The target was a metal-binding protein from Pseudomonadota.

Target sequence: MNARAIFLSAAVSVLSATAAAAQTVAVFKDAGCGCCGGWIAHMQQNGFSVDAANVEPERMQQVKSRAGISSDIASCHTAFVEGYFVEGHVPAEDVERLISQRPDAAGLAAPGMPLGSPGMEGSGAQRYQVLLVLKDGTTEVFAVH

Starting minibinder sequence: DVEDMSLDELFDLRVDLILSGNNSDENVKIIMDLKRAIDEVDKSGDPKMLEELKSKYSDTIRKYLSQ

Predicted structure:
Amino acid sequence: MNARAIFLSAAVSVLSATAAAAQTVAVFKDAGCGCCGGWIAHMQQNGFSVDAANVEPERMQQVKSRAGISSDIASCHTAFVEGYFVEGHVPAEDVERLISQRPDAAGLAAPGMPLGSPGMEGSGAQRYQVLLVLKDGTTEVFAVH
Amino acid sequence: DVEDMSLDELFDLRVDLILSGNNSDENVKIIMDLKRAIDEVDKSGDPKMLEELKSKYSDTIRKYLSQ
Repeated sequence: MNARAIFLSAAVSVLSATAAAAQTVAVFKDAGCGCCGGWIAHMQQNGFSVDAANVEPERMQQVKSRAGISSDIASCHTAFVEGYFVEGHVPAEDVERLISQRPDAAGLAAPGMPLGSPGMEGSGAQRYQVLLVLKDGTTEVFAVH
Repeated sequence: DVEDMSLDELFDLRVDLILSGNNSDENVKIIMDLKRAIDEVDKSGDPKMLEELKSKYSDTIRKYLSQ
């Protein structure tokens, strides 16, 4: 009776290097922006820490100018995370993918205030794009919603 | 010169520090201290906190501005 016990010790060391720290999103917005507040809540619900500053229109324009955010991609608020801009009502899942992939880019934009985007929930949701904005100012489709 | 920086120049500096993506404790502290100091000037007109900040971080600000 030959019992050959082959013990393959598969040390499955699944070291999931999860980023434990909450990512901080710096937000610049008008003080009376209700949909900006809705977007902030969406980000917080998805594990982001938010540092919001209310700014006058002239300062908002300076923020966009310094970040290289042209008028054709502009939205009601401007945010930053990990050195990327996040312009407008970008879903948290796209911001998470951005930070995970770390493309050689300037940021993300969801131009305008698309119906159905985070902070713009309601009936009549529209299809919208999230754009990856490259450092030379050109754009690529990052996500479709 | 740091001592002569205007409120708007310090606001722009804060934006630039955020855009750098530098998450070091030092950079985060300057970013947050700038926000508090700018908010105080905007709210009350009292520049004391902002002037103390310019003195405290003078060397760090000069280093950043020289880049």

All structures and binding effects described here were predicted by computation, and none was measured.

The first mutant, L19H, was predicted to bind more tightly than the starting design. In the binder's first helix, histidine lay against target A67 and F80 just as leucine had, while binder D8 lost its salt bridge to target R59. These contacts did not explain the gain. The mutant became the reference, the best design so far and the basis for further replacements.

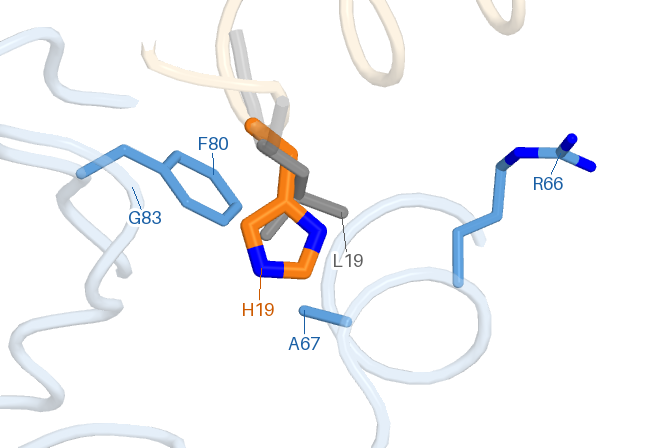
L19H beside target A67 and F80, with the old side chain in gray, the new one in orange and target residues in blue. Each close-up shows one of several predicted models, with close polar atoms joined by dashes; only those that persist from model to model count as bonds in the text.

Computed binding went down with R14H, H19Y and D42W. Binder Y19 spread further over the target, reaching G83, Y84, F85 and the backbone of A106. However, binder positions 14 and 42 traded their salt bridges with target D51 and R59 for ring contacts with target F28 and R59. The binder also shifted, breaking the bridge from its D12 to target R66. The lost charge pairs may have outweighed the added surface.

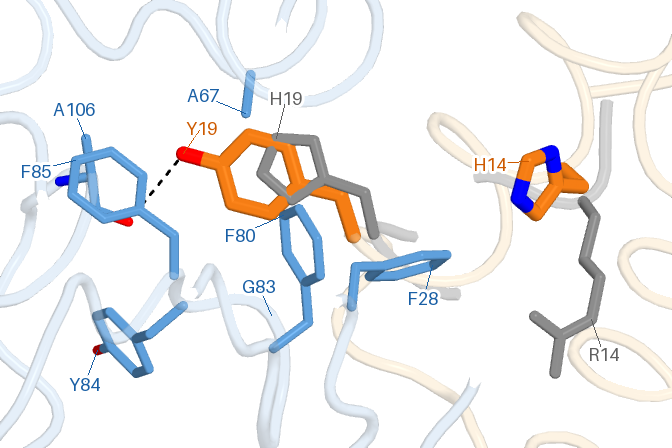
H19Y and R14H, with target F28, A67, F80, Y84 and F85.

R14I, I18F and K35Y together were predicted to improve binding. Binder I14 gave up the bridge to target D51 and only grazed target F28, while F18 set a larger, aromatic side chain on the target patch of A26, F28 and F80. In the binder's second helix, Y35 also abandoned a bridge to D51, instead lying against target F28 and A53 and hydrogen bonding to the N54 backbone. The pose shifted, and binder D8 regained target R59. Aromatic cover around target F28 plausibly helped, though no replacement was tested alone. All three entered the reference.

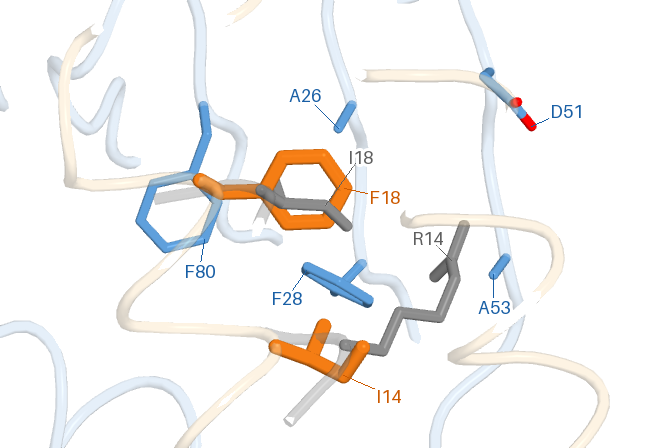
I18F and R14I, with target A26, F28, D51 and F80.

S58E left computed binding about the same. Neither serine nor glutamate at this site in the binder's third helix made lasting contact with the target, so the new charge presumably had little to act on. It was not kept.

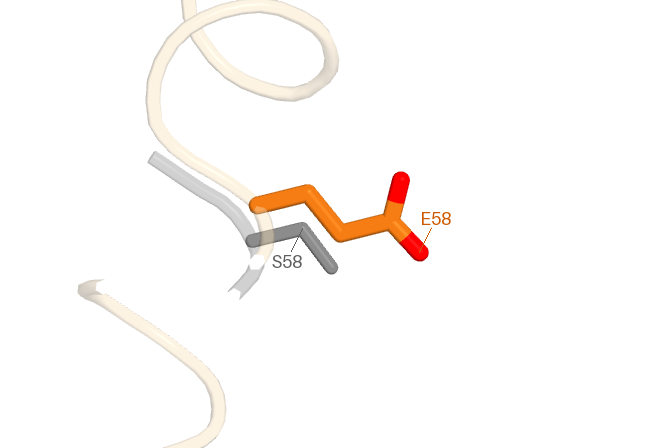
S58E, with no target residue near enough to draw.

The mutant carrying D16Y, H19W and G21H ranked far lower than the reference. Binder D16 had formed a salt bridge with target R66, whereas tyrosine found no steady partner, and neither did H21 in the binder's loop. W19 still met target A67 and F85 but lost F80, Y84 and histidine's hydrogen bond to the A106 backbone. The bulkier side chains thus seemed to remove useful contacts without supplying substitutes.

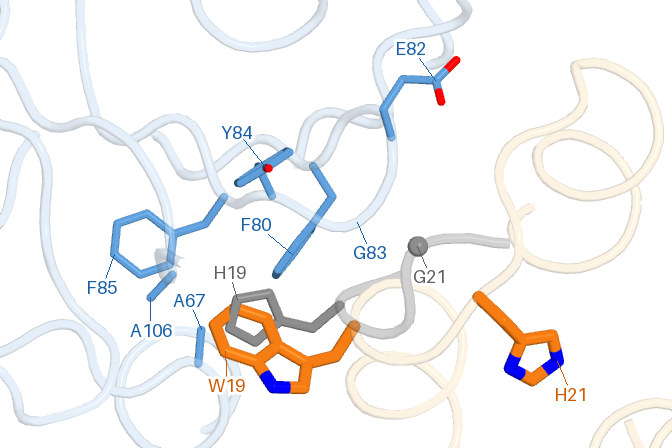
H19W and G21H, with target A67, F80, E82, F85 and A106.

F11Y, H19I and D25F made no appreciable difference to predicted binding, and the reference stood. Binder Y11 leaned on target R59 as phenylalanine had. I19 retained only target F80, and F25 lost the aspartate's hydrogen bonds to target T24. The polar contacts at binder positions 19 and 25 therefore looked dispensable, unless a gain elsewhere masked their loss.

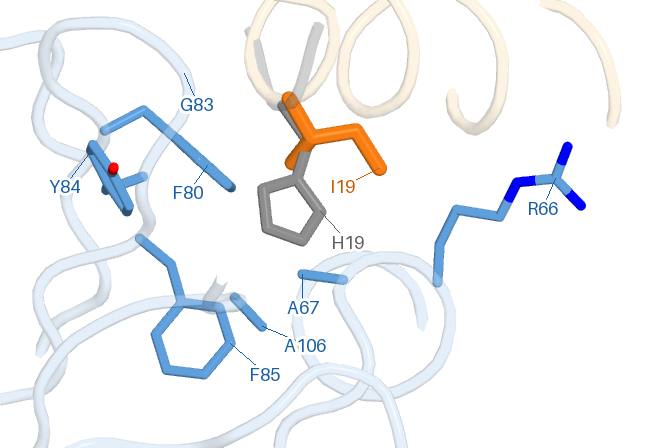
H19I, with target A67, F80, Y84, F85 and A106.

With D8Y, D16L and Y35R, computed binding went down sharply. Binder Y8 and L16 still touched target Q62 and R66, respectively, but could not replace the aspartates' salt bridges to target R59 and R66. Binder R35 stayed on target F28 and A53, its backbone hydrogen bond moving from N54 to V27. Removing two acids and adding a base probably suited this arginine-bearing surface poorly.

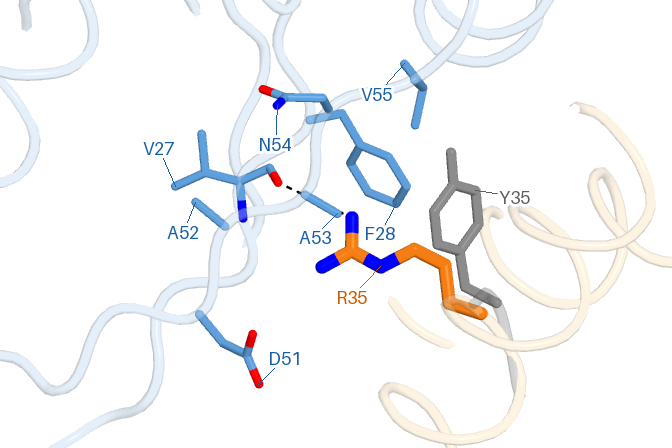
Y35R, with target V27, F28, A53 and N54.

F11W, D16N and V28E were predicted to impair binding severely. Binder W11 added contact with target F28, but N16, though nearly the shape of aspartate, rested against target R66 without a charge to pair with it. Binder V28 had touched target T24, and its glutamate replacement sat close to target E82. A lost attraction and a new repulsion were both likely costs.

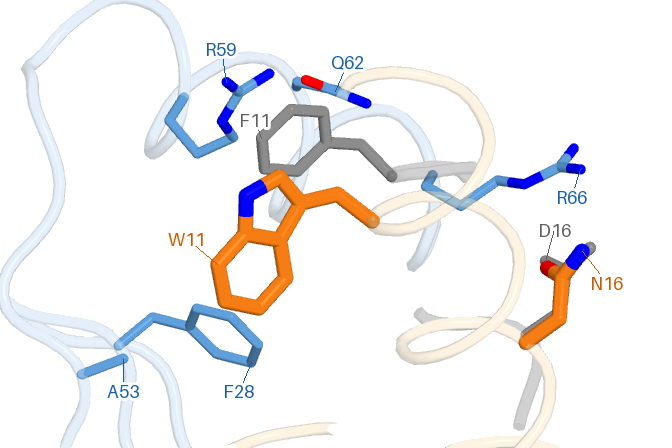
F11W and D16N, with target F28, R59, Q62 and R66.

The combination of H19L, N23Y and G45D ranked about level with the reference and was not carried forward. Binder L19 kept target A67, F80 and F85, but not Y84 or the hydrogen bond to A106. In the binder's loops, position 23 only skimmed the target before and after, and position 45 had no steady partner. Histidine's hydrogen bond again appeared unnecessary.

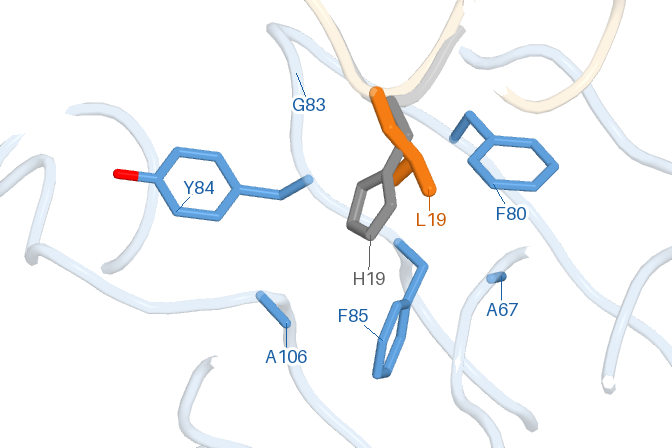
H19L, with target A67, F80, F85 and A106.

M32Y alone was predicted to bind more weakly. From the binder's second helix, methionine had stretched across target strand residues A26, F28, D51 and A53. Tyrosine lay instead along target T24, V25 and A26, making backbone hydrogen bonds, while binder D25 and V28 lost their hold on T24. The flexible, nonpolar methionine apparently fitted this surface better than a rigid ring did.

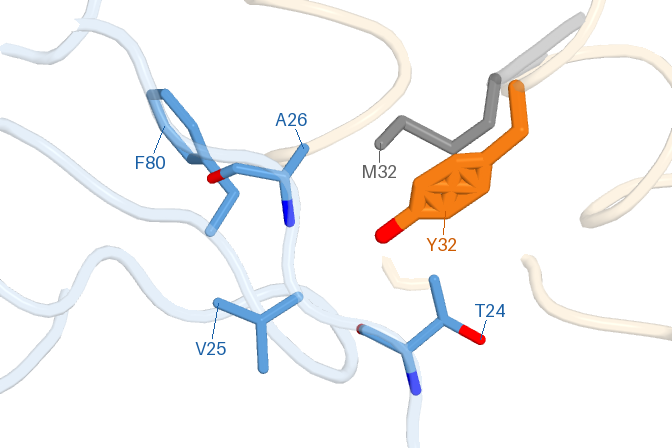
M32Y, with target T24, V25 and A26, and the old binder superimposed on the new pose.

Computed binding also went down with I61M. Neither residue at this position in the binder's third helix steadily touched the target, and the only reported difference at the interface was that binder H19 lost target F85. Altered packing within the binder was conceivable, but the contacts offered no clear cause.

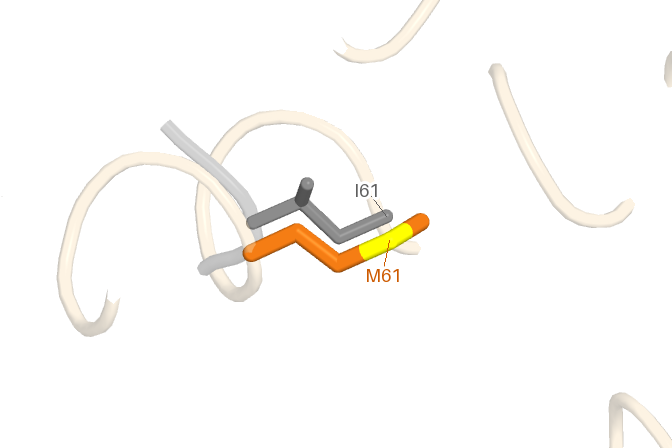
I61M, with no target residue within drawing distance.

F11W, V15K and Y35N gave a mutant predicted to bind far more weakly. Binder V15 had nestled among target V63, R66, A67 and F80, and lysine left all of them for Q62. A long, positive side chain was probably ill suited to a largely nonpolar site beside an arginine. Binder N35 also lost tyrosine's contact with target F28 and its hydrogen bond to N54. The pose shifted, although binder W11 stayed against target R59.

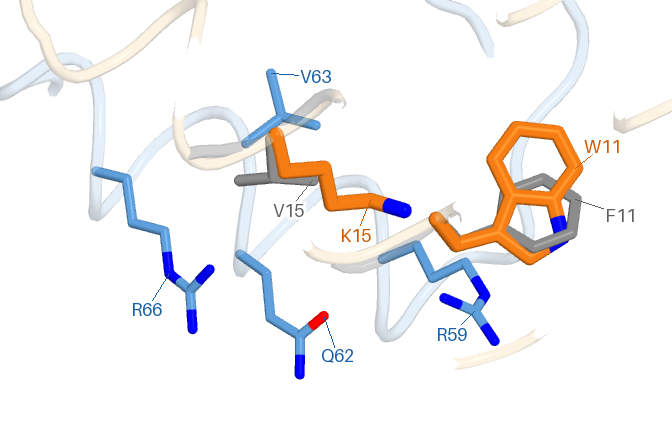
V15K and F11W, with target R59, Q62, V63 and R66, and the old binder superimposed on the new pose.

Predicted binding was essentially unchanged by H19L, D42E and T60I, so they were not kept. Binder L19 rested on target A67, F80 and Y84, E42 preserved the salt bridge to target R59, and position 60 remained off the interface. Here the longer acid seemed an adequate substitute for aspartate.

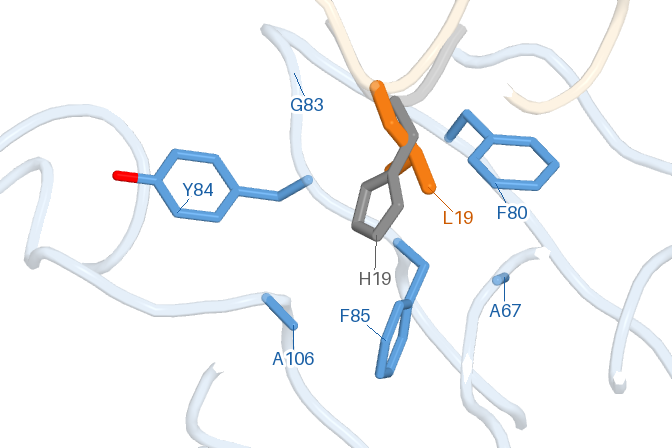
H19L, with target A67, F80, Y84 and A106.

Computed binding went up with D4N, L17T and H19L, and this mutant became the reference. Binder L19 again covered target A67, F80 and Y84, giving up F85 and the hydrogen bond to A106. Binder positions 4, in a loop, and 17, in the first helix, had no stable target contact before or after. Since H19L had twice appeared in neutral mutants, D4N or L17T may have helped indirectly, but the contacts did not show how.

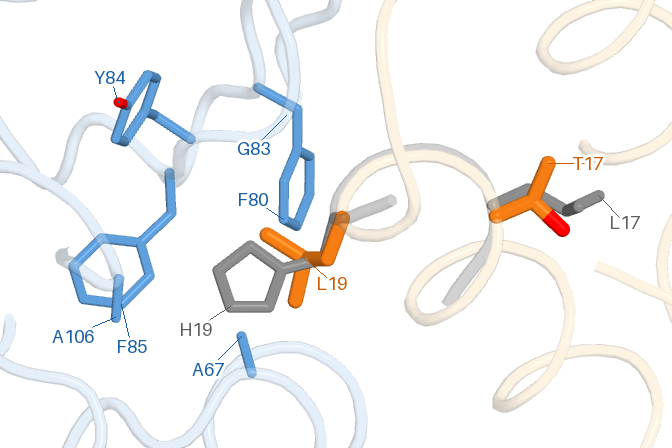
H19L and L17T, with target A67, F80, Y84 and F85.

D8V, F11M and F18W ranked lower than this new reference. Binder W18 covered the same target residues as phenylalanine, and M11 added target F28 and Q62. V8 kept its backbone hydrogen bond to target Q62 but lost the salt bridge to R59, and the bridge from binder K43 to target E56 also disappeared. Extra nonpolar contact apparently failed to repay the lost charge pairs.

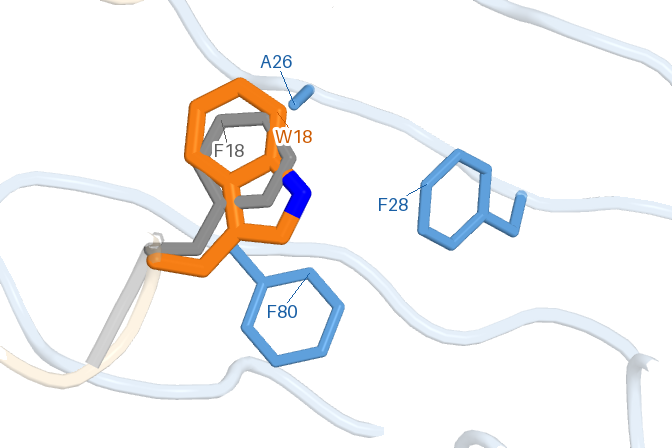
F18W, with target A26, F28 and F80.

V15L, F18Y and N23R were predicted to impair binding greatly. Binder L15 held target V63 and R66 but lost A67 and F80, while Y18 kept only F80 of its former patch. Binder R23 reached target G83, but Y35 came away from target A53 and N54. Even modest enlargements at binder positions 15 and 18 may have spoiled a close fit, although their effects could not be separated.

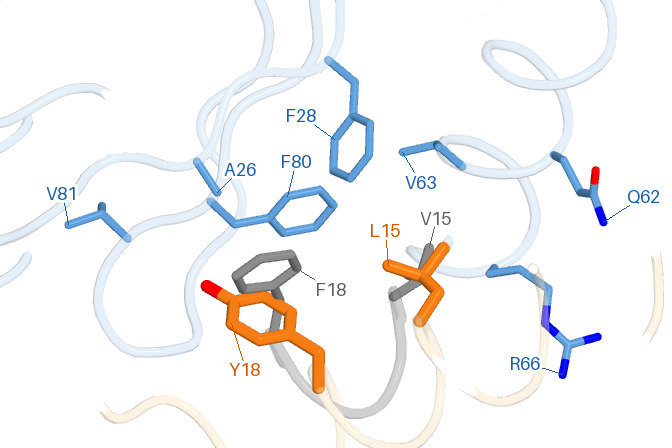
V15L and F18Y, with target A26, F28, V63, R66 and F80.

The mutant with D12E, D16Q and M32H ranked far lower. Binder E12 maintained its salt bridge to target R66, but Q16 offered that arginine a neutral hydrogen bond in place of a charge pair. Binder H32 hydrogen bonded to target D51 while leaving F28 and A53, and binder V15 slipped off target A67 and F80. As with M32Y, new hydrogen bonds seemed a poor exchange for nonpolar fit.

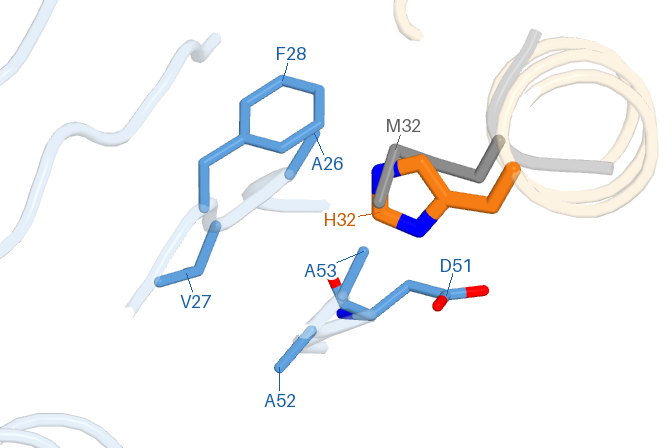
M32H, with target A26, F28, D51, A52 and A53.

Weaker binding was predicted for D16W, D25Y and Y35W. Binder W16 lost the bridge to target R66 and found nothing steady in its place, and Y25 touched target T24 without the former hydrogen bonds. Binder W35 kept target F28 and reached V55 and V63, but surrendered A53 and N54. Binder K43 also parted from target E56. The loss of D16 was a likely contributor, given the earlier mutants that lacked it.

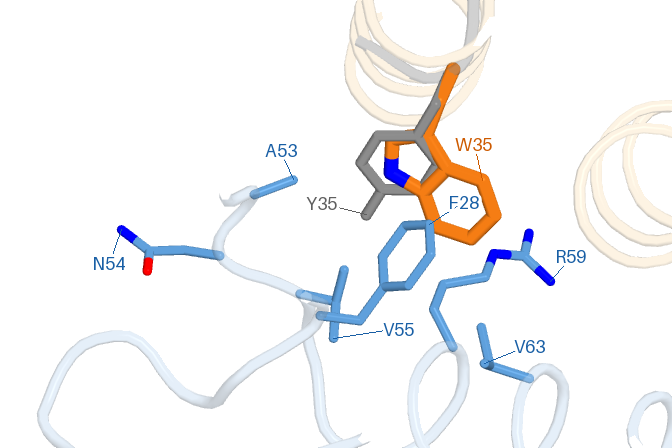
Y35W, with target F28, A53, N54, V55 and V63.

L13F, D42E and T60I sent computed binding far down. Binder E42 still paired with target R59 but now also lay near the like charge of target E56. The pose shifted, and binder D8 and D12 lost their hydrogen bonds to target Q62. Neither binder position 13 nor 60 steadily touched the target. Because D42E and T60I had been tolerated together earlier, an indirect effect of L13F was plausible, though the reference had changed in between.

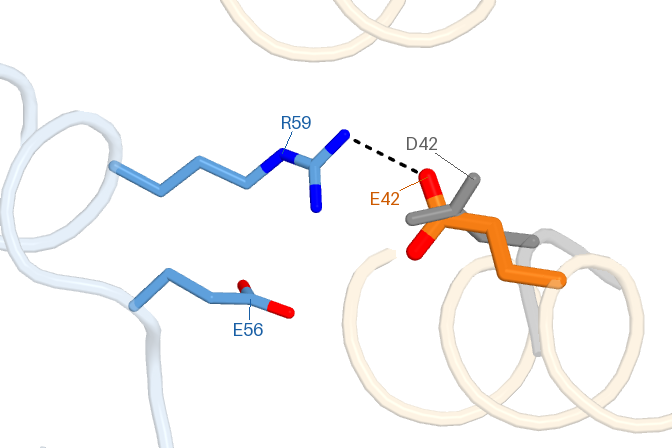
D42E, with target E56 and R59, and the old binder superimposed on the new pose.

The best design overall was the reference produced by D4N, L17T and H19L. It ranked far higher than the start, and its interface was predicted with confidence. It differed from the start by D4N, R14I, L17T, I18F and K35Y, position 19 having returned to leucine.

Final minibinder sequence: DVENMSLDELFDLIVDTFLSGNNSDENVKIIMDLYRAIDEVDKSGDPKMLEELKSKYSDTIRKYLSQ

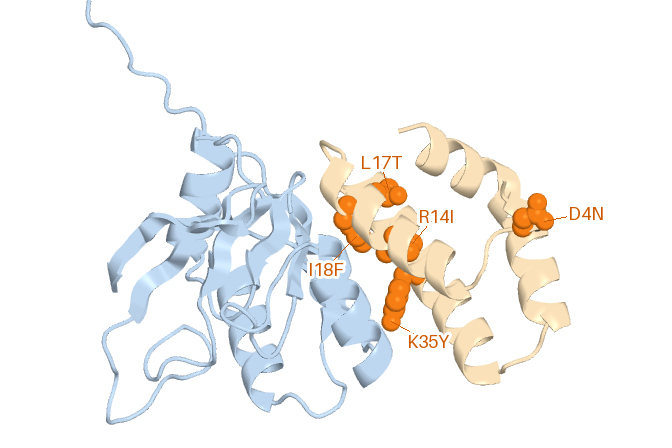
The whole final complex, with the target in pale blue, the binder in pale orange and side chains that differ from the start as orange spheres.

Against this target, the predictions favored a closely fitted nonpolar center. On the binder, that meant a small valine at 15 against target V63, R66, A67 and F80, phenylalanine at 18 over target A26, F28 and F80, flexible methionine at 32 across the target strands, and tyrosine at 35 covering target F28 and A53 while bonding to the N54 backbone. Binder position 19 accepted leucine, histidine or isoleucine, whereas tyrosine and tryptophan there appeared only in lower-ranked mutants.

Around that center, the predictions favored acids facing the target's arginines: binder D8 and D42 for R59, and binder D12 and D16 for R66. Every mutant lacking D16 ranked lower, although each carried other replacements too. The bridges from binder positions 14 and 35 to target D51, by contrast, could be given up. The changes to avoid, as inferred mostly from combined replacements, were neutralizing the arginine-facing acids, enlarging or charging binder position 15, enlarging the ring at 18, putting a polar ring at 32, and bringing new acids close to target E82 or E56.